Target, uroporphyrinogen-III synthase from Methanosphaera: MTDFNNKKVVITRPIQRSEVLADLIKQNNGIPVIIPTLELKVVESDELRYITENIDEFDWIIFTSPSGVESFFNLYGEHEIPSKIAVIGVKTEEELKKHANNATMIPEKFTAEGLLEVFAEYDMKDKKVALPRTLSARKILPETLEKFGAKVYVAEAYKSAIPDDTTDILSLADDIINSNIDIITFTSPLTFTNLLDVIRNSDEDKYNQLLDALRENVVVASIGPITGAKIREHNITPIEPSRYTVIDMINSILSSI

Starting nanobody (VHH): QVQLVESGGGLVQAGGSLRLSCAASGRTFSNFEMGWFRQAPGKERDIVAAISSDGDITYYADSVKGRFTISRDNAKNTVYLQMNSLKPEDTAVYYCNANYNKDDDDNDEESWGQGTQVTVSS

A model of the two together, with the target as the first chain:
Amino acid sequence: MTDFNNKKVVITRPIQRSEVLADLIKQNNGIPVIIPTLELKVVESDELRYITENIDEFDWIIFTSPSGVESFFNLYGEHEIPSKIAVIGVKTEEELKKHANNATMIPEKFTAEGLLEVFAEYDMKDKKVALPRTLSARKILPETLEKFGAKVYVAEAYKSAIPDDTTDILSLADDIINSNIDIITFTSPLTFTNLLDVIRNSDEDKYNQLLDALRENVVVASIGPITGAKIREHNITPIEPSRYTVIDMINSILSSI
Amino acid sequence: QVQLVESGGGLVQAGGSLRLSCAASGRTFSNFEMGWFRQAPGKERDIVAAISSDGDITYYADSVKGRFTISRDNAKNTVYLQMNSLKPEDTAVYYCNANYNKDDDDNDEESWGQGTQVTVSS
Repeated sequence: MTDFNNKKVVITRPIQRSEVLADLIKQNNGIPVIIPTLELKVVESDELRYITENIDEFDWIIFTSPSGVESFFNLYGEHEIPSKIAVIGVKTEEELKKHANNATMIPEKFTAEGLLEVFAEYDMKDKKVALPRTLSARKILPETLEKFGAKVYVAEAYKSAIPDDTTDILSLADDIINSNIDIITFTSPLTFTNLLDVIRNSDEDKYNQLLDALRENVVVASIGPITGAKIREHNITPIEPSRYTVIDMINSILSSI
Repeated sequence: QVQLVESGGGLVQAGGSLRLSCAASGRTFSNFEMGWFRQAPGKERDIVAAISSDGDITYYADSVKGRFTISRDNAKNTVYLQMNSLKPEDTAVYYCNANYNKDDDDNDEESWGQGTQVTVSS
């Protein structure tokens, strides 16, 4: 049966989003190498500050990411939240517990739809709901809660950005150029373009060597065709799955090596 | 999950054109990458075209590049596939796909339509 046979597989996702992919690589006898080219940065928005200063007026607070929990407590401090607390899943619950708070609700399915299935059984009419998250997140959760009659307060709590410390990215480029990386994965256009931008801004000759190595020396995988389109702009041919999941990306790599 | 309904398939002569439409439920359509896939009898489902959530990035399979155009109208929650210069080898069931996989959100979601038959006669 095909497996990674101890090959090094680079993950470029934010550290907070890398565990599932790392576990899949390990389960297939690969060596995950996590070098984020995006990081999730805490944001102290005016809306988040309003929520923290007025949390006792909220019936619910919903956390859909560990980053939302972290950002909330950076402003709120290490106090008990008086509101009922929903978390999307176990990773977010673990982060909440670090701040000595416990979830009132966690859904069976760790998705926005799973949260909504539970809230559909509640009387949400005129309930005030705080929702710290990234602004790029799906709107199904706030929109459906509003259809249930809730008053939803969305606050930017984090966003994705280029990492402040690029040391590991610079070392990754050297490793790719020197054929010390077998496989690199990209799960969004920014995970790829940030790698290139960091290297180009540092050393133009190394940037050209990196492109040559990505074309010839390393297996490049993308999660789907939009990320793949960005990669192809540089004459690099990525492996792409027929379905845009990390599981299917891994399976497509395994089928190709 | 977002619900997807394809339309616009049918029988067309080689060299002809068809426009496929895929209507999506809900206001969350604008968050999704959208795609068209096709499956010919006895073959695996292959990607045809894809478009980013804001429409800025498109992808086309080599076999359709220059002949097919993907577009989206976020106000109508609809993605389109304009298929020109159709060939018999374009005969397949065409599926609309919506995909949400963001680096800053733990929620992945994928949805498929039921498919619409396109038949290109010689």

Numbering is sequential along each chain, not by an antibody scheme. All structures and outcomes here are computed predictions, not measurements.

The binder's acidic CDR3 lies among the target's R13, R17, R133 and R138. CDR1 meets the target's 137–140 stretch, while CDR2 and nearby framework residues cover its P225, I226 and Y244. Each step mutates the template, meaning the best design so far.

## Step 1: N31D/N107Q

N31D/N107Q likely gives a better predicted interface than the starting template. In CDR3, N107 only grazes the target, whereas the longer Q107 hydrogen-bonds to the backbone of target A112. In CDR1, D31 gives up asparagine's hydrogen bond to the target's A137 backbone and just brushes R138 and K139. The new bond may help, but the mutations aren't tested separately. Both carry forward.

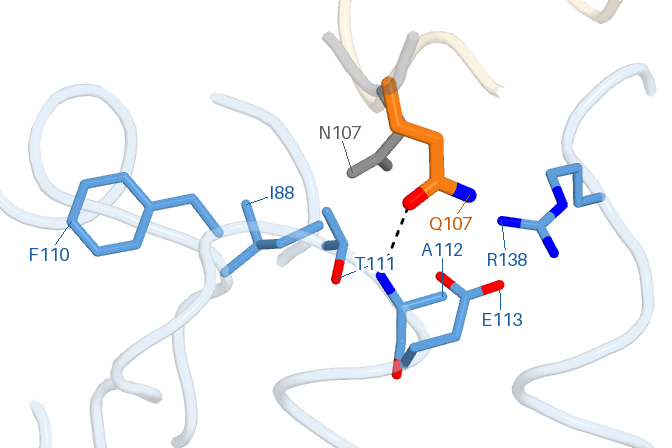
N107Q near target A112 and R138, with the old side chain gray, the new one orange and target residues blue. Here and below, any dashes link polar atoms that lie close in one sampled model; the description keeps to bonds found in a majority of the models.

## Step 2: D105F

With D105F, the binder is predicted to hold the target more loosely. In this template, CDR3's D105 barely reaches target R17 and P66, and F105 only skims R17, so direct contacts explain little. Plausibly, an acid suits these arginine-rich surroundings better than a ring with little to rest on. The template keeps D105.

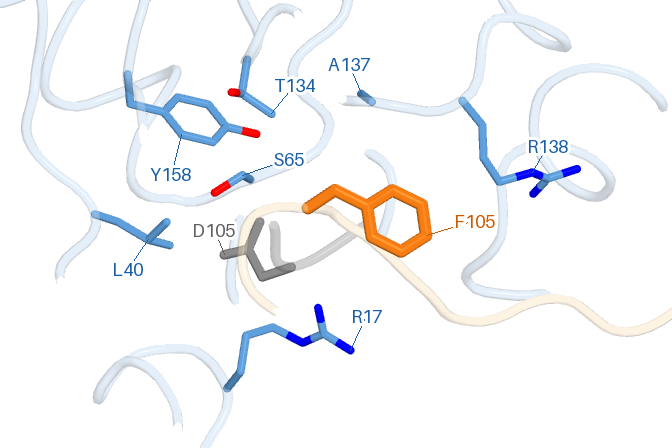
D105F with target R17, A137 and R138.

## Step 3: N99F/Q107S

If you make N99F/Q107S, predicted binding goes down. CDR3 position 99 rests on target Y244 with either side chain. The short S107 loses the A112 backbone bond and only brushes target F110 and T111. Either mutation could be responsible, and neither is kept.

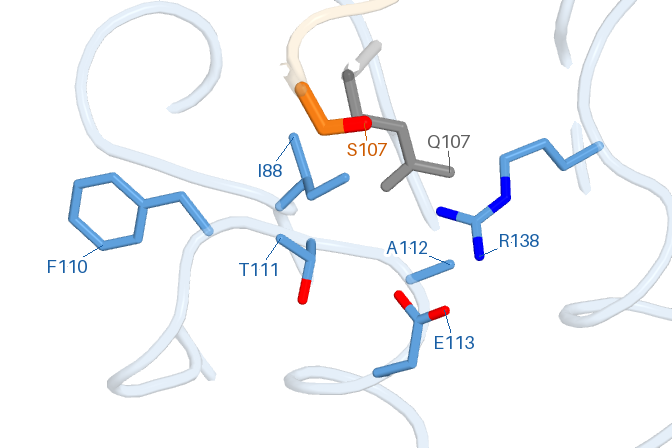
Q107S with target F110, T111 and A112.

## Step 4: R27L/Y100K

The modelled interface for R27L/Y100K is likely worse than the template's. CDR1's R27 lightly touches target E143 and K147, while L27 has no lasting contact. CDR3's Y100 lies against target R138, which K100 hardly reaches. Trading a ring for a positive charge beside arginine is a plausible cost, though not isolated here. Both are dropped.

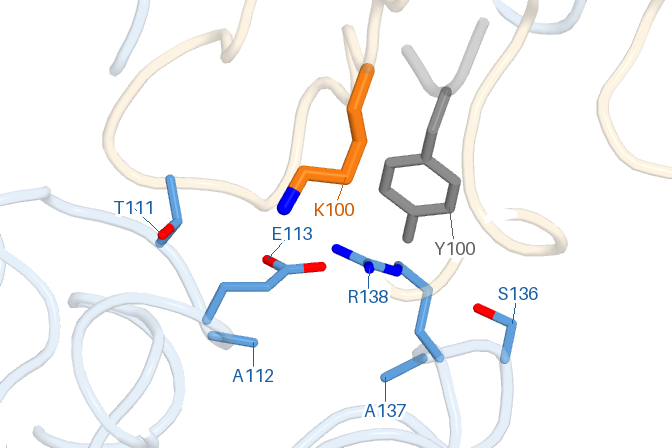
Y100K with target S136, A137 and R138.

## Step 5: Q107D/E109Y

Once Q107D/E109Y is in, the binder is expected to bind more tightly. D107 keeps the A112 backbone bond, packs against target I88 and A112, and forms a salt bridge with R138, although it sits near the like-charged E113. E109 had both that salt bridge and an E113 repulsion, whereas Y109 lies against T111, E113 and R138.

The pair seems to hand the charge pairing to a better-packed position while adding aromatic contact. Both join the template.

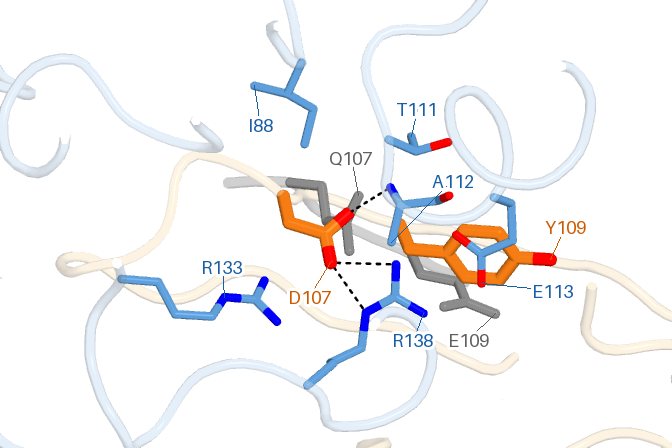
Q107D/E109Y with target I88, A112, E113 and R138.

## Step 6: D31L/D106N

Make D31L/D106N and predicted binding falls sharply. L31 leans on target R138 just as D31 does, while CDR3's N106 reduces a salt bridge with target R17 to a hydrogen bond. Binder D107 also loses contact with I88. Removing two acids from a basic site probably explains the drop, but their shares are unknown. The template stands.

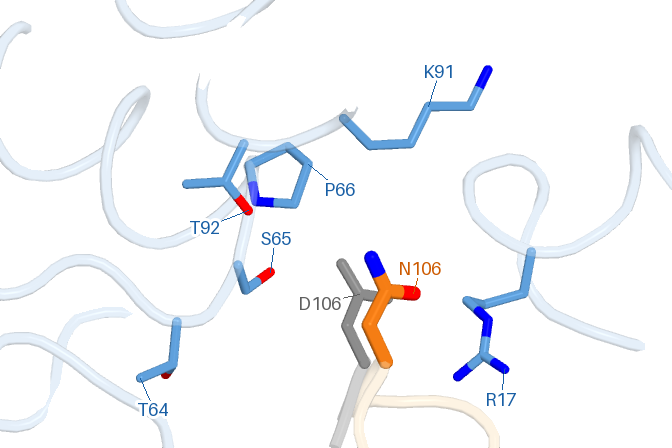
D106N with target R17, S65 and P66.

## Step 7: N99F

N99F alone likely gives a worse predicted interface than the template. Both side chains pack against target Y244, so the ring finds no new partner, and binder D105 even gains a hydrogen bond to target T64. The contacts don't explain the loss. N99 stays.

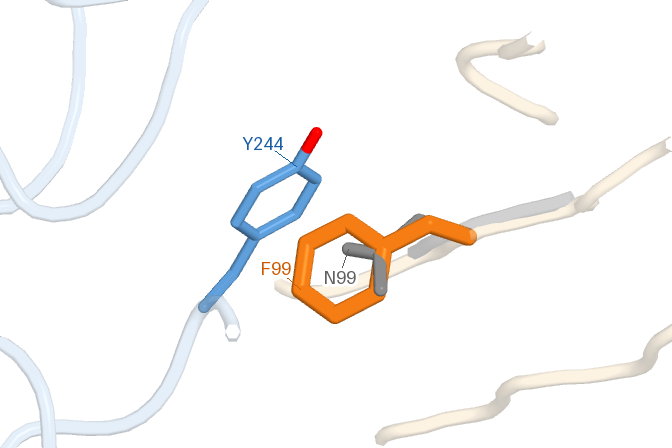
N99F beside target Y244.

## Step 8: S52Y

With S52Y, the binder is predicted to bind far more loosely. CDR2's small S52 sits against target I226, and the tyrosine variant yields no reliable bound arrangement. A bulky ring may simply not fit, though there are no trustworthy new contacts to check. S52 stays.

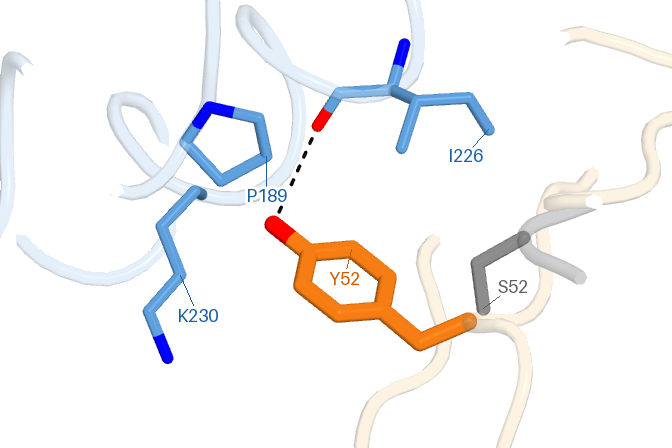
S52Y with target P189, I226 and K230.

## Step 9: F32Y

If you make F32Y, predicted binding goes up. CDR1's F32 already lies against target R138, and Y32 keeps that packing while adding a hydrogen bond to it. Binder D31 also gains a salt bridge with target K139. The hydroxyl appears to secure this edge of the interface without sacrificing the ring. Y32 enters the template.

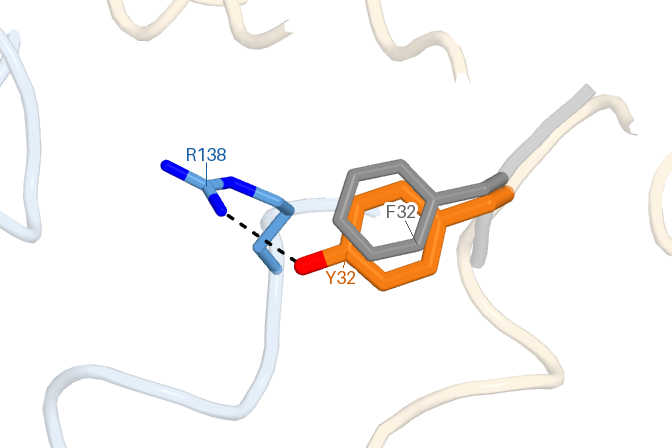
F32Y beside target R138.

## Step 10: N97D/N99F

The computed interface for N97D/N99F is likely worse than the template's. At the base of CDR3, N97 grazes target Y244, while D97 makes no consistent contact. F99 rests on Y244, as N99 does. The added acid finds no target partner, but N99F could account for the loss by itself. Neither carries forward.

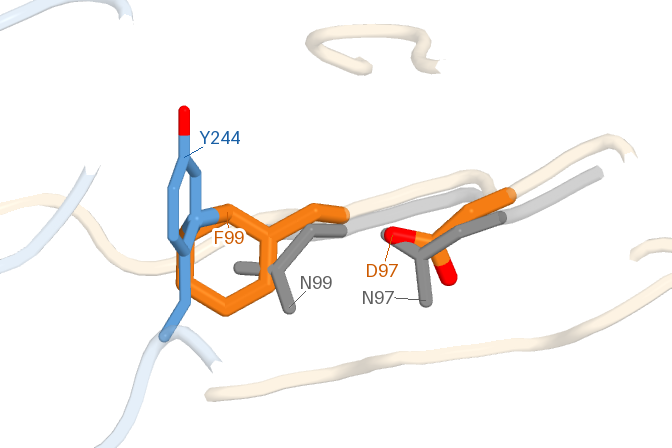
N97D/N99F beside target Y244.

## Step 11: S52M/D107A

With S52M/D107A, the binder is expected to bind much more weakly, and it has no dependable modelled placement. Methionine adds bulk where S52 meets target I226. Alanine removes the carboxylate that pairs with target R138, at the position that also bonds to A112. Crowding would fit the S52Y result, but either mutation could be decisive. Both are discarded.

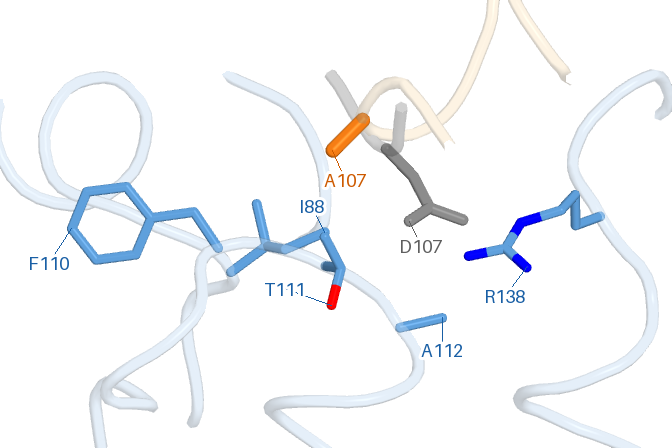
D107A near target I88, A112 and R138, with the variant laid onto the earlier design's pose.

## Step 12: D31F/D105Q

Introduce D31F/D105Q and predicted binding drops steeply. F31 spreads over target A137, R138 and K139, but loses D31's salt bridge and backbone hydrogen bond with K139. Q105 keeps its backbone bond to target R17 and rests on A137, yet loses the R133 salt bridge that D105 makes in this template. The bridge from binder D106 to R17 goes too.

As in step 6, nonpolar contact seems a poor replacement for charge pairing. The template is unchanged.

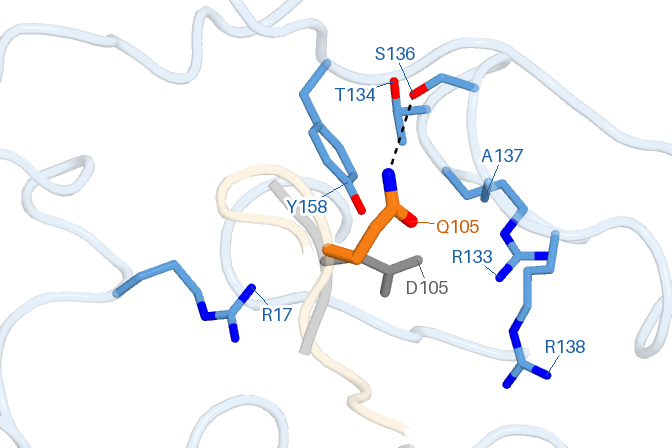
D105Q with target R17, R133 and A137.

## Step 13: N99F

On the template carrying Y32, N99F likely gives a worse predicted interface. Target Y244 remains the only partner before and after, so the cause is unclear. It does show that step 10's loss needn't involve N97D. N99 is retained.

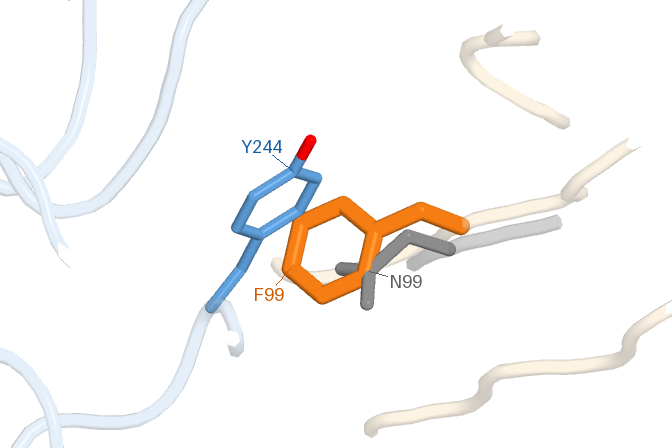
N99F with target Y244.

## Step 14: Y59P

Once Y59P is in, the binder is predicted to bind more tightly. In CDR2, Y59 packs only against target P225, whereas P59 nestles against P225, I226 and A229. The compact, nonpolar ring probably fits this hydrophobic helix surface more closely. P59 joins the template.

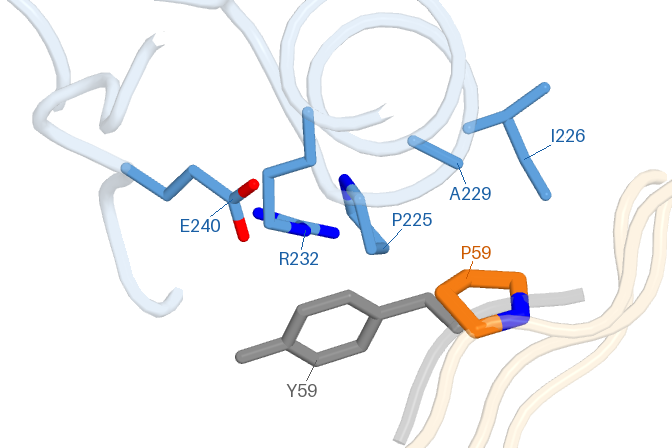
Y59P with target P225, I226 and A229.

## Step 15: N99F

If you make N99F alongside P59, predicted binding goes down. Position 99 stays against target Y244, but binder N101 loses its hydrogen bond to that residue's backbone. Phenylalanine may disturb the loop, though this loss doesn't appear in the other N99F variants and can't be the general explanation. N99 remains.

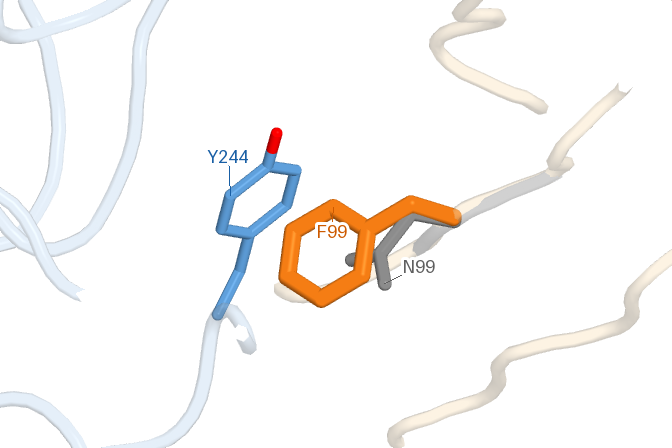
N99F next to target Y244.

## Step 16: Y100W/D107S

The modelled interface for Y100W/D107S is likely worse than the template's. W100 covers target S136, A137 and R138 but lacks Y100's hydrogen bond to the S136 backbone. S107 merely brushes F110 and T111, giving up the R138 salt bridge, the A112 bond and the I88 packing. Both mutations remove polar contacts, so neither can be singled out, and neither is kept.

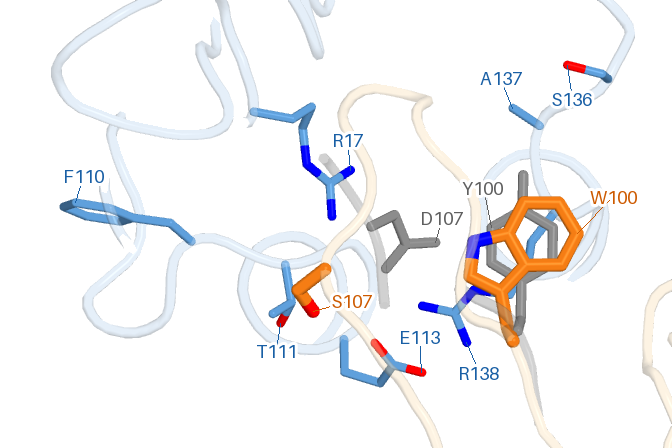
Y100W/D107S with target F110, T111, S136 and R138.

## What the predictions favor

The best design is the step 14 template, N31D/F32Y/Y59P/N107D/E109Y relative to the start. Its interface is confidently modelled, and it is predicted to bind far better than the starting nanobody.

Final sequence: QVQLVESGGGLVQAGGSLRLSCAASGRTFSDYEMGWFRQAPGKERDIVAAISSDGDITPYADSVKGRFTISRDNAKNTVYLQMNSLKPEDTAVYYCNANYNKDDDDDDYESWGQGTQVTVSS

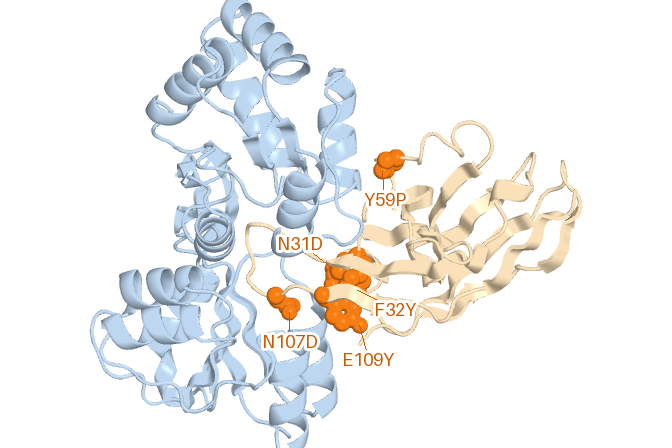
The final complex, with the target pale blue, the binder pale orange and side chains that differ from the start as orange spheres.

The predictions favor acids facing the target's basic residues. Binder D31 pairs with K139, D105 with R133, D106 with R17 and D107 with R138, and every variant that removes one of these acids fares worse, though usually alongside another mutation. Binder D103, D108 and E110 also bridge to R13, R17 and R243, respectively, but are never varied.

Around target R138, the favored arrangement uses tyrosines at binder positions 32, 100 and 109, combining ring packing with hydrogen bonds at the first two. Y32 has the most direct support, since it is tested alone.

The target's P225, I226 and A229 patch appears to want compact side chains, with serine at binder position 52 and proline at 59. Beside target Y244, the predictions favor asparagine at 99. Avoid bulk at 52, phenylalanine at 99 or 105, and shrinking 107 to serine or alanine.